# Minibinder substitutions against a PaaI family thioesterase

The target was a PaaI family thioesterase from the Bacteroidota/Chlorobiota group.

Target sequence: MNKTVEFFKAQIGKEITQSPSPVGMWLRPVLLNVEEGSIKTEIMIRPEMTNPAGMLHGGMIALISDEIIGATIATLEMSDFYPSVNLYTDFLNGAKLGEKITVETIIIRKGKNIINTECKIYNSHQKLIAKSQSNNIKANSKK

Starting minibinder: NLEEKKKELESLTRQARKVLEKMGNEAQLEYFEKQAKELLDEVDADPSNIDKAIITMYVWLFFYKAIAKALDDDDDDDDD

The predicted pose of the binder on its target:
Amino acid sequence: MNKTVEFFKAQIGKEITQSPSPVGMWLRPVLLNVEEGSIKTEIMIRPEMTNPAGMLHGGMIALISDEIIGATIATLEMSDFYPSVNLYTDFLNGAKLGEKITVETIIIRKGKNIINTECKIYNSHQKLIAKSQSNNIKANSKK
Amino acid sequence: NLEEKKKELESLTRQARKVLEKMGNEAQLEYFEKQAKELLDEVDADPSNIDKAIITMYVWLFFYKAIAKALDDDDDDDDD
């Protein structure tokens, strides 16, 4: 029934290709699990994602969180566009060049006009490196 | 059958192209055309990819329609 979830489920275990999101494809995530309102992916940290210390850049953590949250909202197959109005990130630990990180999302609340989603990122040792929350609002939600 | 599915894929692709053309960003349209060509090439190489291609283009179209709807409520209304 939900063709977007079907699209993602067909790619479990593979890099996500043929996505309308250029930055999403640039991240080269490997999809590990998908359900309506929840996604788990794995991403390899590449040199262009790092700061001078060879650590995953905080800005990249924010980009990854926002991208995977957007994909998670897409699994709801809503006909409206829900752009982000905020993204709050706690940077808790680091991840190094060459590590694989795990990105897990879950929709916390799907309201009438606002969708709240949580994203947790773990390093290759299963340690939580970041936690993000985002509120996404239905575009042109006028009364 | 395969011919009906090919017509469906062509229709979805044309619809997505039309939405992107209205959005007016040539570079974004060019990116779509590259991706659409890769999808079609996979079908040409192996027709069993036709169902995957249809679902893929449906997701592209659905996404772009949602964006175009949001943009249309801003300034595109003066077309009419």

Every structure and binding outcome below was predicted by computation, not measured.

## Glutamate 38 to glutamine, lysine 52 to phenylalanine, alanine 66 to glutamine

In the binder's second helix, Glu38 had no steady target contact. In its third, Lys52 grazed target Gln18, and Ala66 rested against target Asp80 and Phe81. Predicted binding for this mutant was far stronger than for the start, so it became the working design.

Phe52 packed against target Phe7, Ala10, Gln11 and Gln18. Gln66 kept alanine's contacts and hydrogen-bonded to the backbone of target Met78, while Gln38 only brushed target Thr17 and Gln18. The added burial and hydrogen bond both plausibly helped.

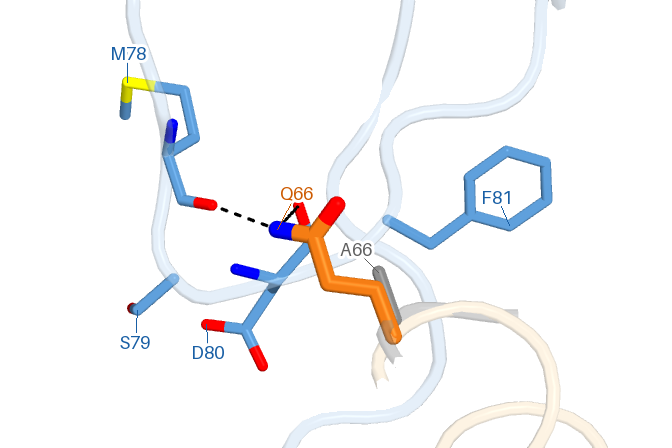
Alanine 66 to glutamine beside target Met78, Ser79, Asp80 and Phe81, with the old side chain gray, the new one orange and target residues blue. Each close-up shows one of several predicted models, with close polar atoms joined by dashes; the discussion ignores those that don't recur across predictions.

## Glutamine 38 to threonine, valine 59 to aspartate, alanine 70 to tryptophan

Binder Gln38 lay at the edge of the interface, while Val59 and Ala70, in the third helix, touched target Phe7 and Phe81 respectively. Taken together, these substitutions appeared to disfavor predicted binding strongly.

No reliable complex emerged. Burying aspartate against an aromatic ring could have been costly, as could tryptophan's bulk.

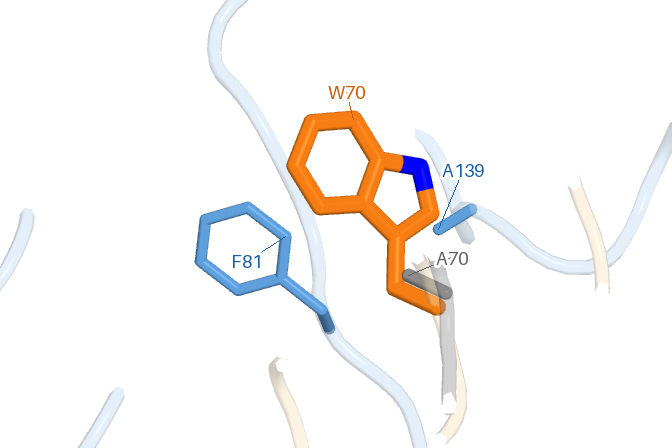
Alanine 70 to tryptophan, with target Phe81 and Ala139.

## Phenylalanine 52 to leucine

Binder Phe52 covered target Phe7, Ala10, Gln11 and Gln18. For this binder, leucine was predicted to hinder binding.

Leu52 only grazed target Ala10. Being hydrophobic was apparently not enough, and the ring's reach and flat face probably mattered.

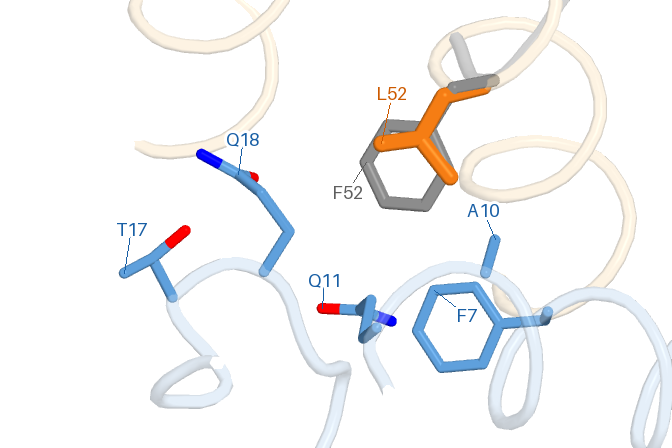
Phenylalanine 52 to leucine, with target Phe7, Ala10, Gln11, Thr17 and Gln18.

## Aspartate 73 to glutamine

Asp73, late in the binder's third helix, leaned on target Asn140. With glutamine introduced, the computed verdict for binding was essentially no change, and aspartate stayed.

Gln73 made the same contact, suggesting that the charge was dispensable.

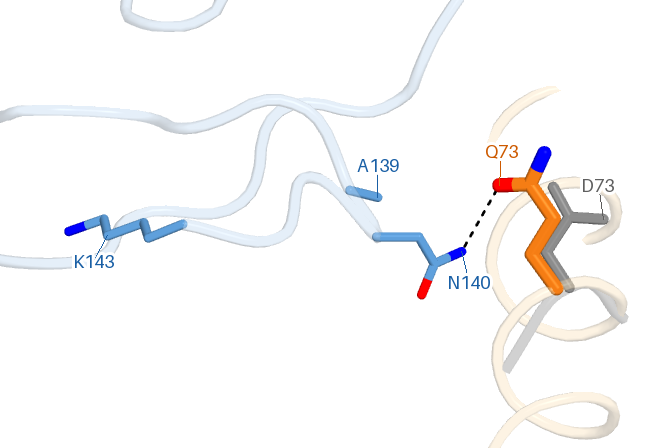
Aspartate 73 to glutamine, with target Ala139, Asn140 and Lys143.

## Phenylalanine 52 to tryptophan, tyrosine 58 to aspartate, aspartate 79 to methionine

Binder Phe52 occupied the patch around target Phe7, Tyr58 lay against target Lys3, and Asp79, near the binder's end, had no regular partner. Predicted binding strength seemed far lower than for the working design.

The model found no convincing binding arrangement. Tryptophan may have been too large, or losing tyrosine's packing may have hurt, but the effects could not be separated.

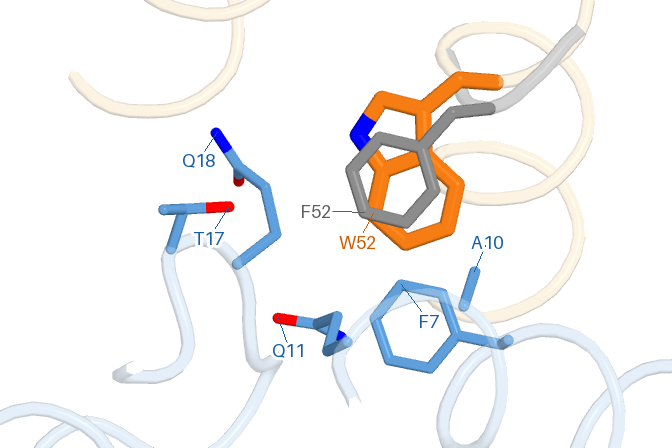
Phenylalanine 52 to tryptophan, with target Phe7, Ala10, Gln11, Thr17 and Gln18.

## Phenylalanine 52 to glutamate

The ring of binder Phe52 spanned target Phe7, Ala10, Gln11 and loop residue Gln18. Taken on its own, glutamate appeared to disfavor binding heavily in the prediction.

Glu52 made only a glancing contact with target Gln11. It probably fared worse than leucine because it both lost the ring's packing and put a charge near a partly nonpolar surface.

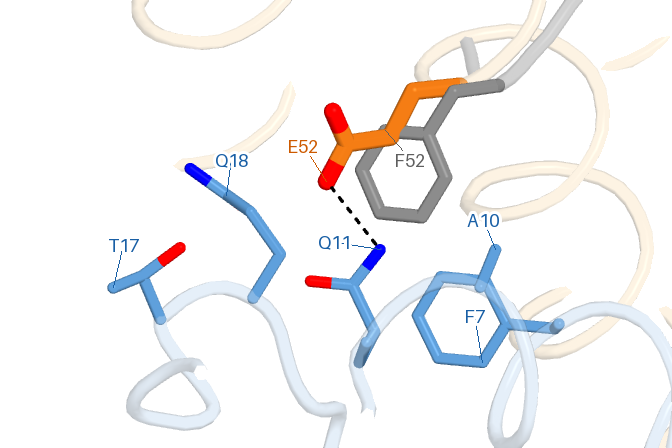
Phenylalanine 52 to glutamate, with target Phe7, Ala10, Gln11, Thr17 and Gln18.

## Valine 59 to glutamine, aspartate 74 to threonine, aspartate 77 to tryptophan

Binder Val59 sat against target Phe7, Asp74 skimmed target Asn140, and Asp77 formed a salt bridge with target Lys143. For this binder, the combination was predicted to hinder binding severely.

No trustworthy complex was obtained. As with aspartate earlier, a polar residue at 59 was a suspect, though losing the salt bridge could also have contributed.

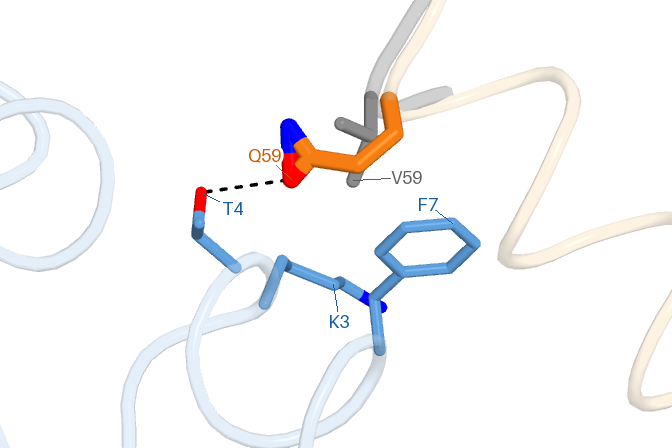
Valine 59 to glutamine, with target Lys3, Thr4 and Phe7.

## Isoleucine 55 to serine

Ile55, in the binder's third helix, nestled against target Lys3, Glu6 and Phe7. With serine introduced, the computed verdict for binding was a large impairment.

Ser55 retained only faint contact with target Phe7. A small polar side chain probably could not replace isoleucine's hydrophobic packing against this target helix.

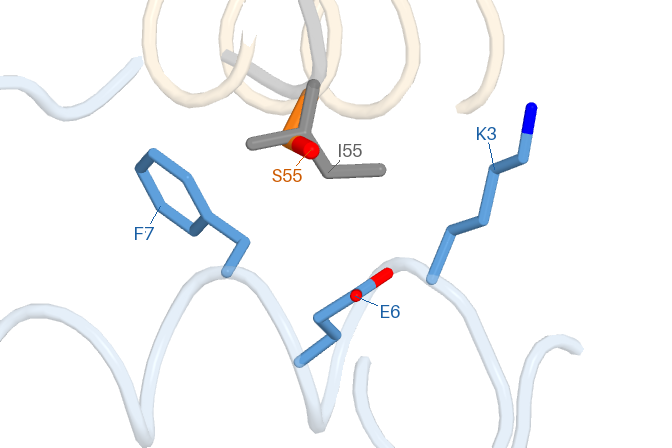
Isoleucine 55 to serine, with target Lys3, Glu6 and Phe7.

## Aspartate 73 to glutamate

Binder Asp73 touched target Asn140. Predicted binding strength for the glutamate mutant seemed level with the working design, which stayed unchanged.

Glu73 still reached Asn140 and came near the like charge of target Asp80 without evident cost. The position seemed tolerant of different polar side chains.

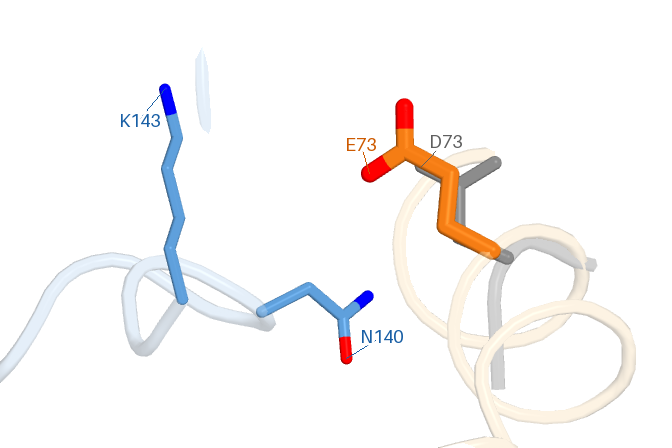
Aspartate 73 to glutamate, with target Asn140 and Lys143.

## Threonine 56 to alanine

Thr56, in the binder's third helix, contacted target Phe7 and Gln18. Taken on its own, alanine appeared to favor predicted binding, and it joined the working design.

Ala56 kept the Phe7 contact. In the binder's second helix, Tyr31 gained packing with target Pro20, and Gln35 gained packing and a backbone hydrogen bond with target Gln18. The smaller, helix-friendly residue may have let this target loop settle closer.

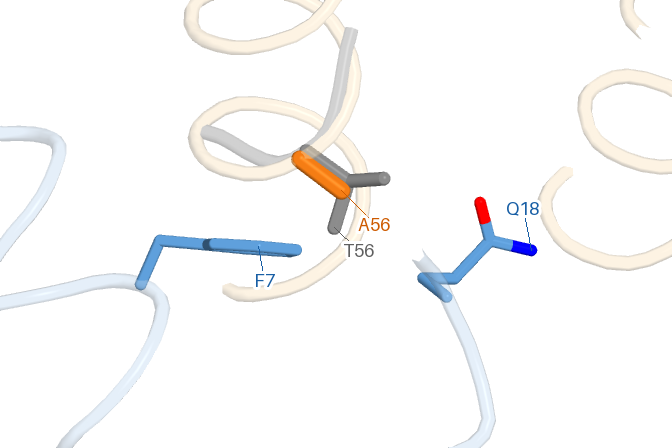
Threonine 56 to alanine, with target Phe7 and Gln18.

## Tryptophan 60 to histidine

Binder Trp60, one turn further along, hydrogen-bonded to target Gln18 and lay against target Ser19 and Pro20. For this binder, histidine was predicted to help binding, and it was carried forward.

His60 preserved the hydrogen bond and the Pro20 contact. Binder Gln28 now reached target Pro22 and the Pro20 backbone, and binder Tyr31 met target Ser19, although binder Tyr64 lost its hydrogen bond to Pro20. A smaller ring perhaps gave the loop more room while still offering a polar partner.

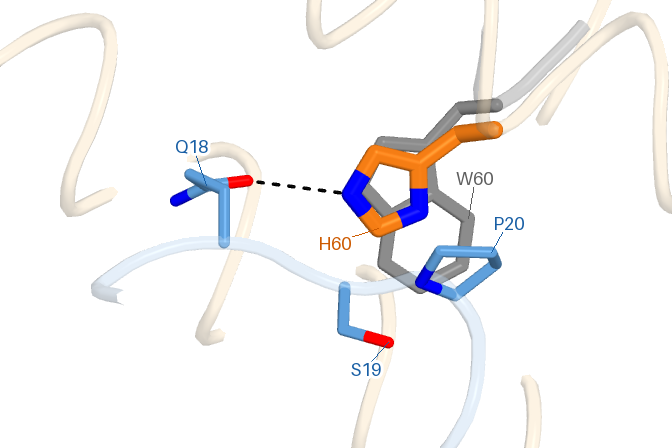
Tryptophan 60 to histidine, with target Gln18, Ser19 and Pro20.

## Phenylalanine 63 to histidine

Phe63, midway along the binder's third helix, rested on target Pro20. With histidine introduced, the computed verdict for binding was little change, so phenylalanine remained.

His63 also packed against the proline, which apparently accepted either flat ring.

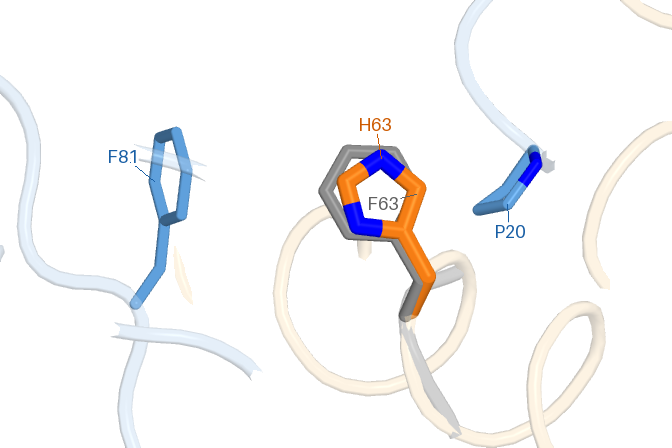
Phenylalanine 63 to histidine, with target Pro20 and Phe81.

## Isoleucine 67 to tryptophan

Binder Ile67 sat against target Phe81. Predicted binding strength for the tryptophan mutant seemed about level with the working design, and isoleucine was retained.

Trp67 reached both Phe81 and target Pro20, and binder Gln35 and Phe63 picked up further contacts. The contacts did not explain why this brought no benefit.

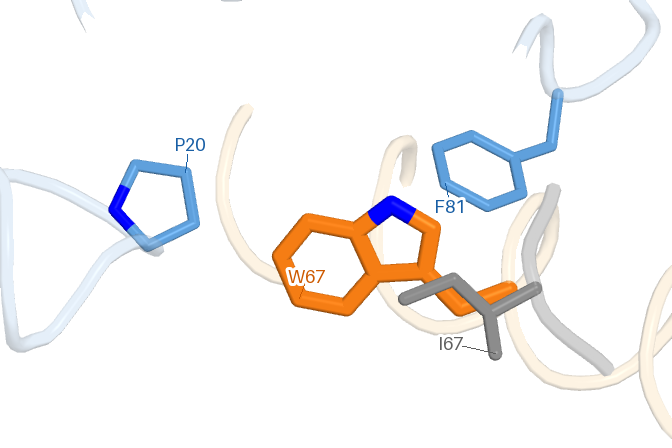
Isoleucine 67 to tryptophan, with target Pro20 and Phe81.

## Alanine 70 to valine

Binder Ala70 touched target Phe81, and its backbone hydrogen-bonded to target Asn140. Taken on its own, valine appeared binding-neutral in the prediction and was not adopted.

Val70 contacted target Phe81 and Ala139, but the hydrogen bond disappeared, as did binder Ile67's packing on Phe81. Gains and losses may have cancelled.

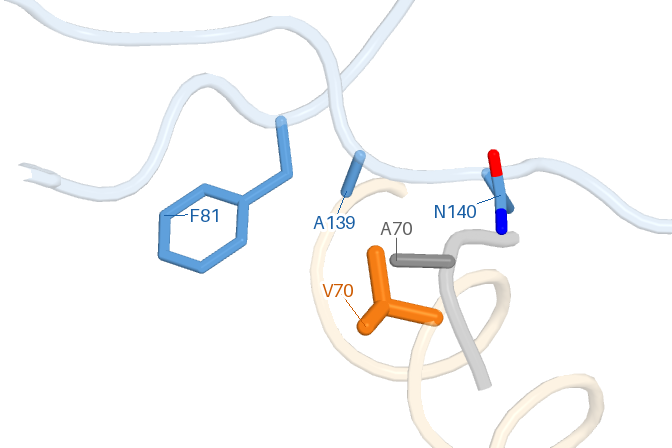
Alanine 70 to valine, with target Phe81, Ala139 and Asn140.

## Valine 19 to threonine, phenylalanine 52 to lysine, aspartate 74 to alanine

Val19, in the binder's first helix, had no steady target contact. Binder Phe52 covered the patch around target Phe7, and Asp74 brushed target Asn140. For this binder, the set was predicted to hinder binding.

Thr19 remained out of contact, and Ala74 only skimmed target Asn140 and Lys143. Lys52 lost the ring's packing and sat near the like charge of target Lys14. Given the single substitutions at 52, it was the likeliest cause.

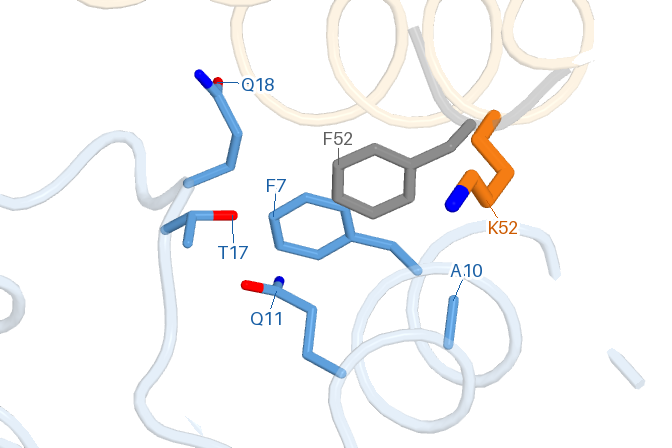
Phenylalanine 52 to lysine, with target Phe7, Ala10, Gln11, Thr17 and Gln18.

## Tyrosine 64 to tryptophan

Binder Tyr64 leaned on target Pro20. With tryptophan introduced, the computed verdict for binding was no real change, and tyrosine stayed.

Trp64 only grazed the proline, and the loop contacts that binder Gln28 and Tyr31 had gained with His60 were lost. A salt bridge between binder Asp77 and target Lys143 may have compensated, or those loop contacts may have mattered little.

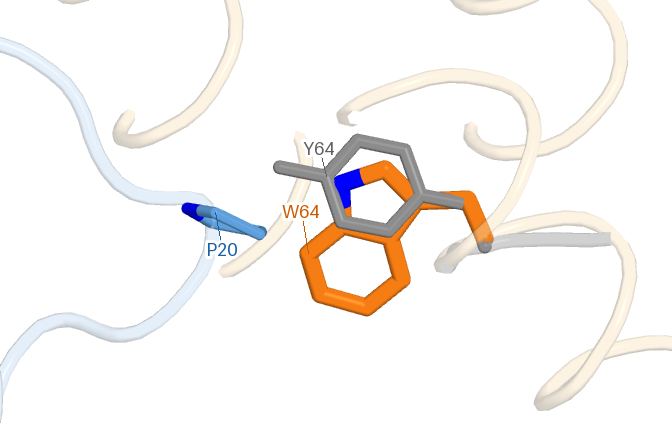
Tyrosine 64 to tryptophan, with target Pro20.

## Isoleucine 55 to tyrosine, lysine 69 to glutamate, alanine 70 to methionine

Binder Ile55 contacted target Glu6 and Phe7, Lys69 formed a salt bridge with target Asp80, and Ala70 met target Phe81 and Asn140. Predicted binding strength seemed far lower than for the working design.

Tyr55 extended its packing to target Met1 and Lys3, and Met70 touched target Phe81 and Ala139 but lost the backbone hydrogen bond. Glu69 had no steady partner. Reversing the charge facing Asp80 was a plausible cause, though the larger side chains may also have shifted the fit.

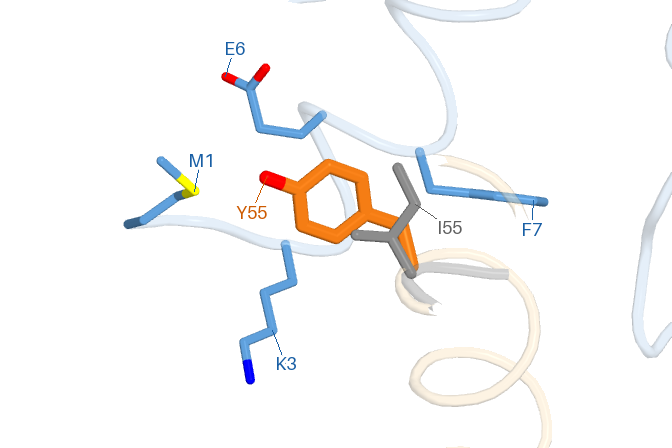
Isoleucine 55 to tyrosine, with target Met1, Lys3, Glu6 and Phe7.

## Glutamine 35 to isoleucine, isoleucine 55 to methionine, lysine 69 to glutamate

Binder Gln35 hydrogen-bonded with target Gln18 and Ser19, Ile55 rested on target Glu6 and Phe7, and Lys69 paired with target Asp80. Taken together, the substitutions appeared to disfavor predicted binding strongly.

Ile35 packed against Gln18 without either hydrogen bond, Met55 kept isoleucine's partners, and Glu69 only brushed target Ser79. The lost polar interactions were the likely reason. However, both mutants carrying Glu69 also changed position 55, so the salt bridge was never tested alone.

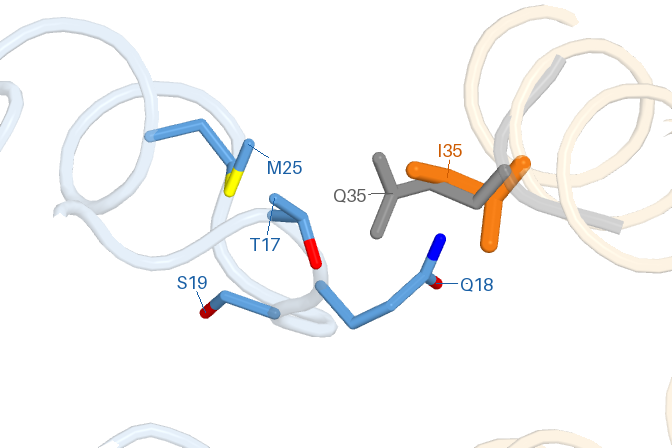
Glutamine 35 to isoleucine, with target Thr17, Gln18, Ser19 and Met25.

## What the predictions favored for this target

The best design carried Gln38, Phe52, Ala56, His60 and Gln66. It was predicted to bind far better than the start, with a confidently modelled interface.

Final sequence: NLEEKKKELESLTRQARKVLEKMGNEAQLEYFEKQAKQLLDEVDADPSNIDFAIIAMYVHLFFYKQIAKALDDDDDDDDD

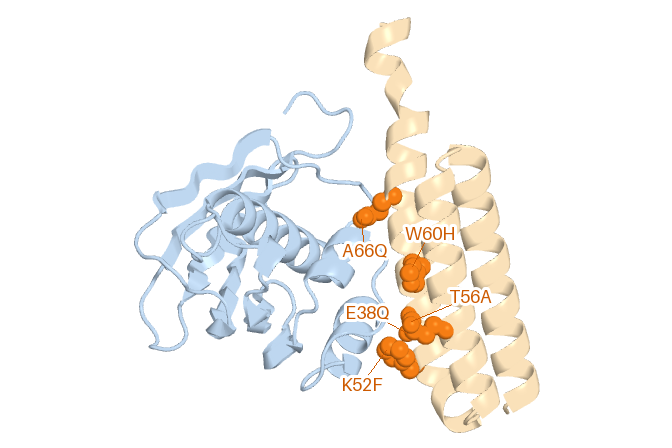
The final complex, with the target pale blue, the binder pale orange and side chains that differ from the start as orange spheres.

The predictions most clearly favored hydrophobic cover around target Phe7, with phenylalanine at binder position 52 and isoleucine at 55. Leucine or glutamate at 52 and serine at 55 each weakened predicted binding. Val59 also looked worth keeping nonpolar, although it was only changed in combinations.

Beside the target loop from Thr17 to Pro22, the models preferred less bulk: alanine at binder position 56 and a hydrogen-bonding histidine at 60. Binder Gln35 supplied further hydrogen bonds, and aromatic rings at 31, 63 and 64 lay against target Pro20.

Around target Met78 to Phe81, the favored design offered a backbone hydrogen-bond partner in Gln66, nonpolar residues at 67 and 70, and a positive Lys69 facing target Asp80. The evidence for Gln66 and Lys69 came only from combined substitutions. Extra bulk at binder positions 64, 67 and 70 brought no predicted gain, and 73 accepted each polar residue tried. The main things to avoid, by these predictions, were small or charged side chains at 52 and 55 and, less certainly, a polar residue at 59 or a negative charge at 69.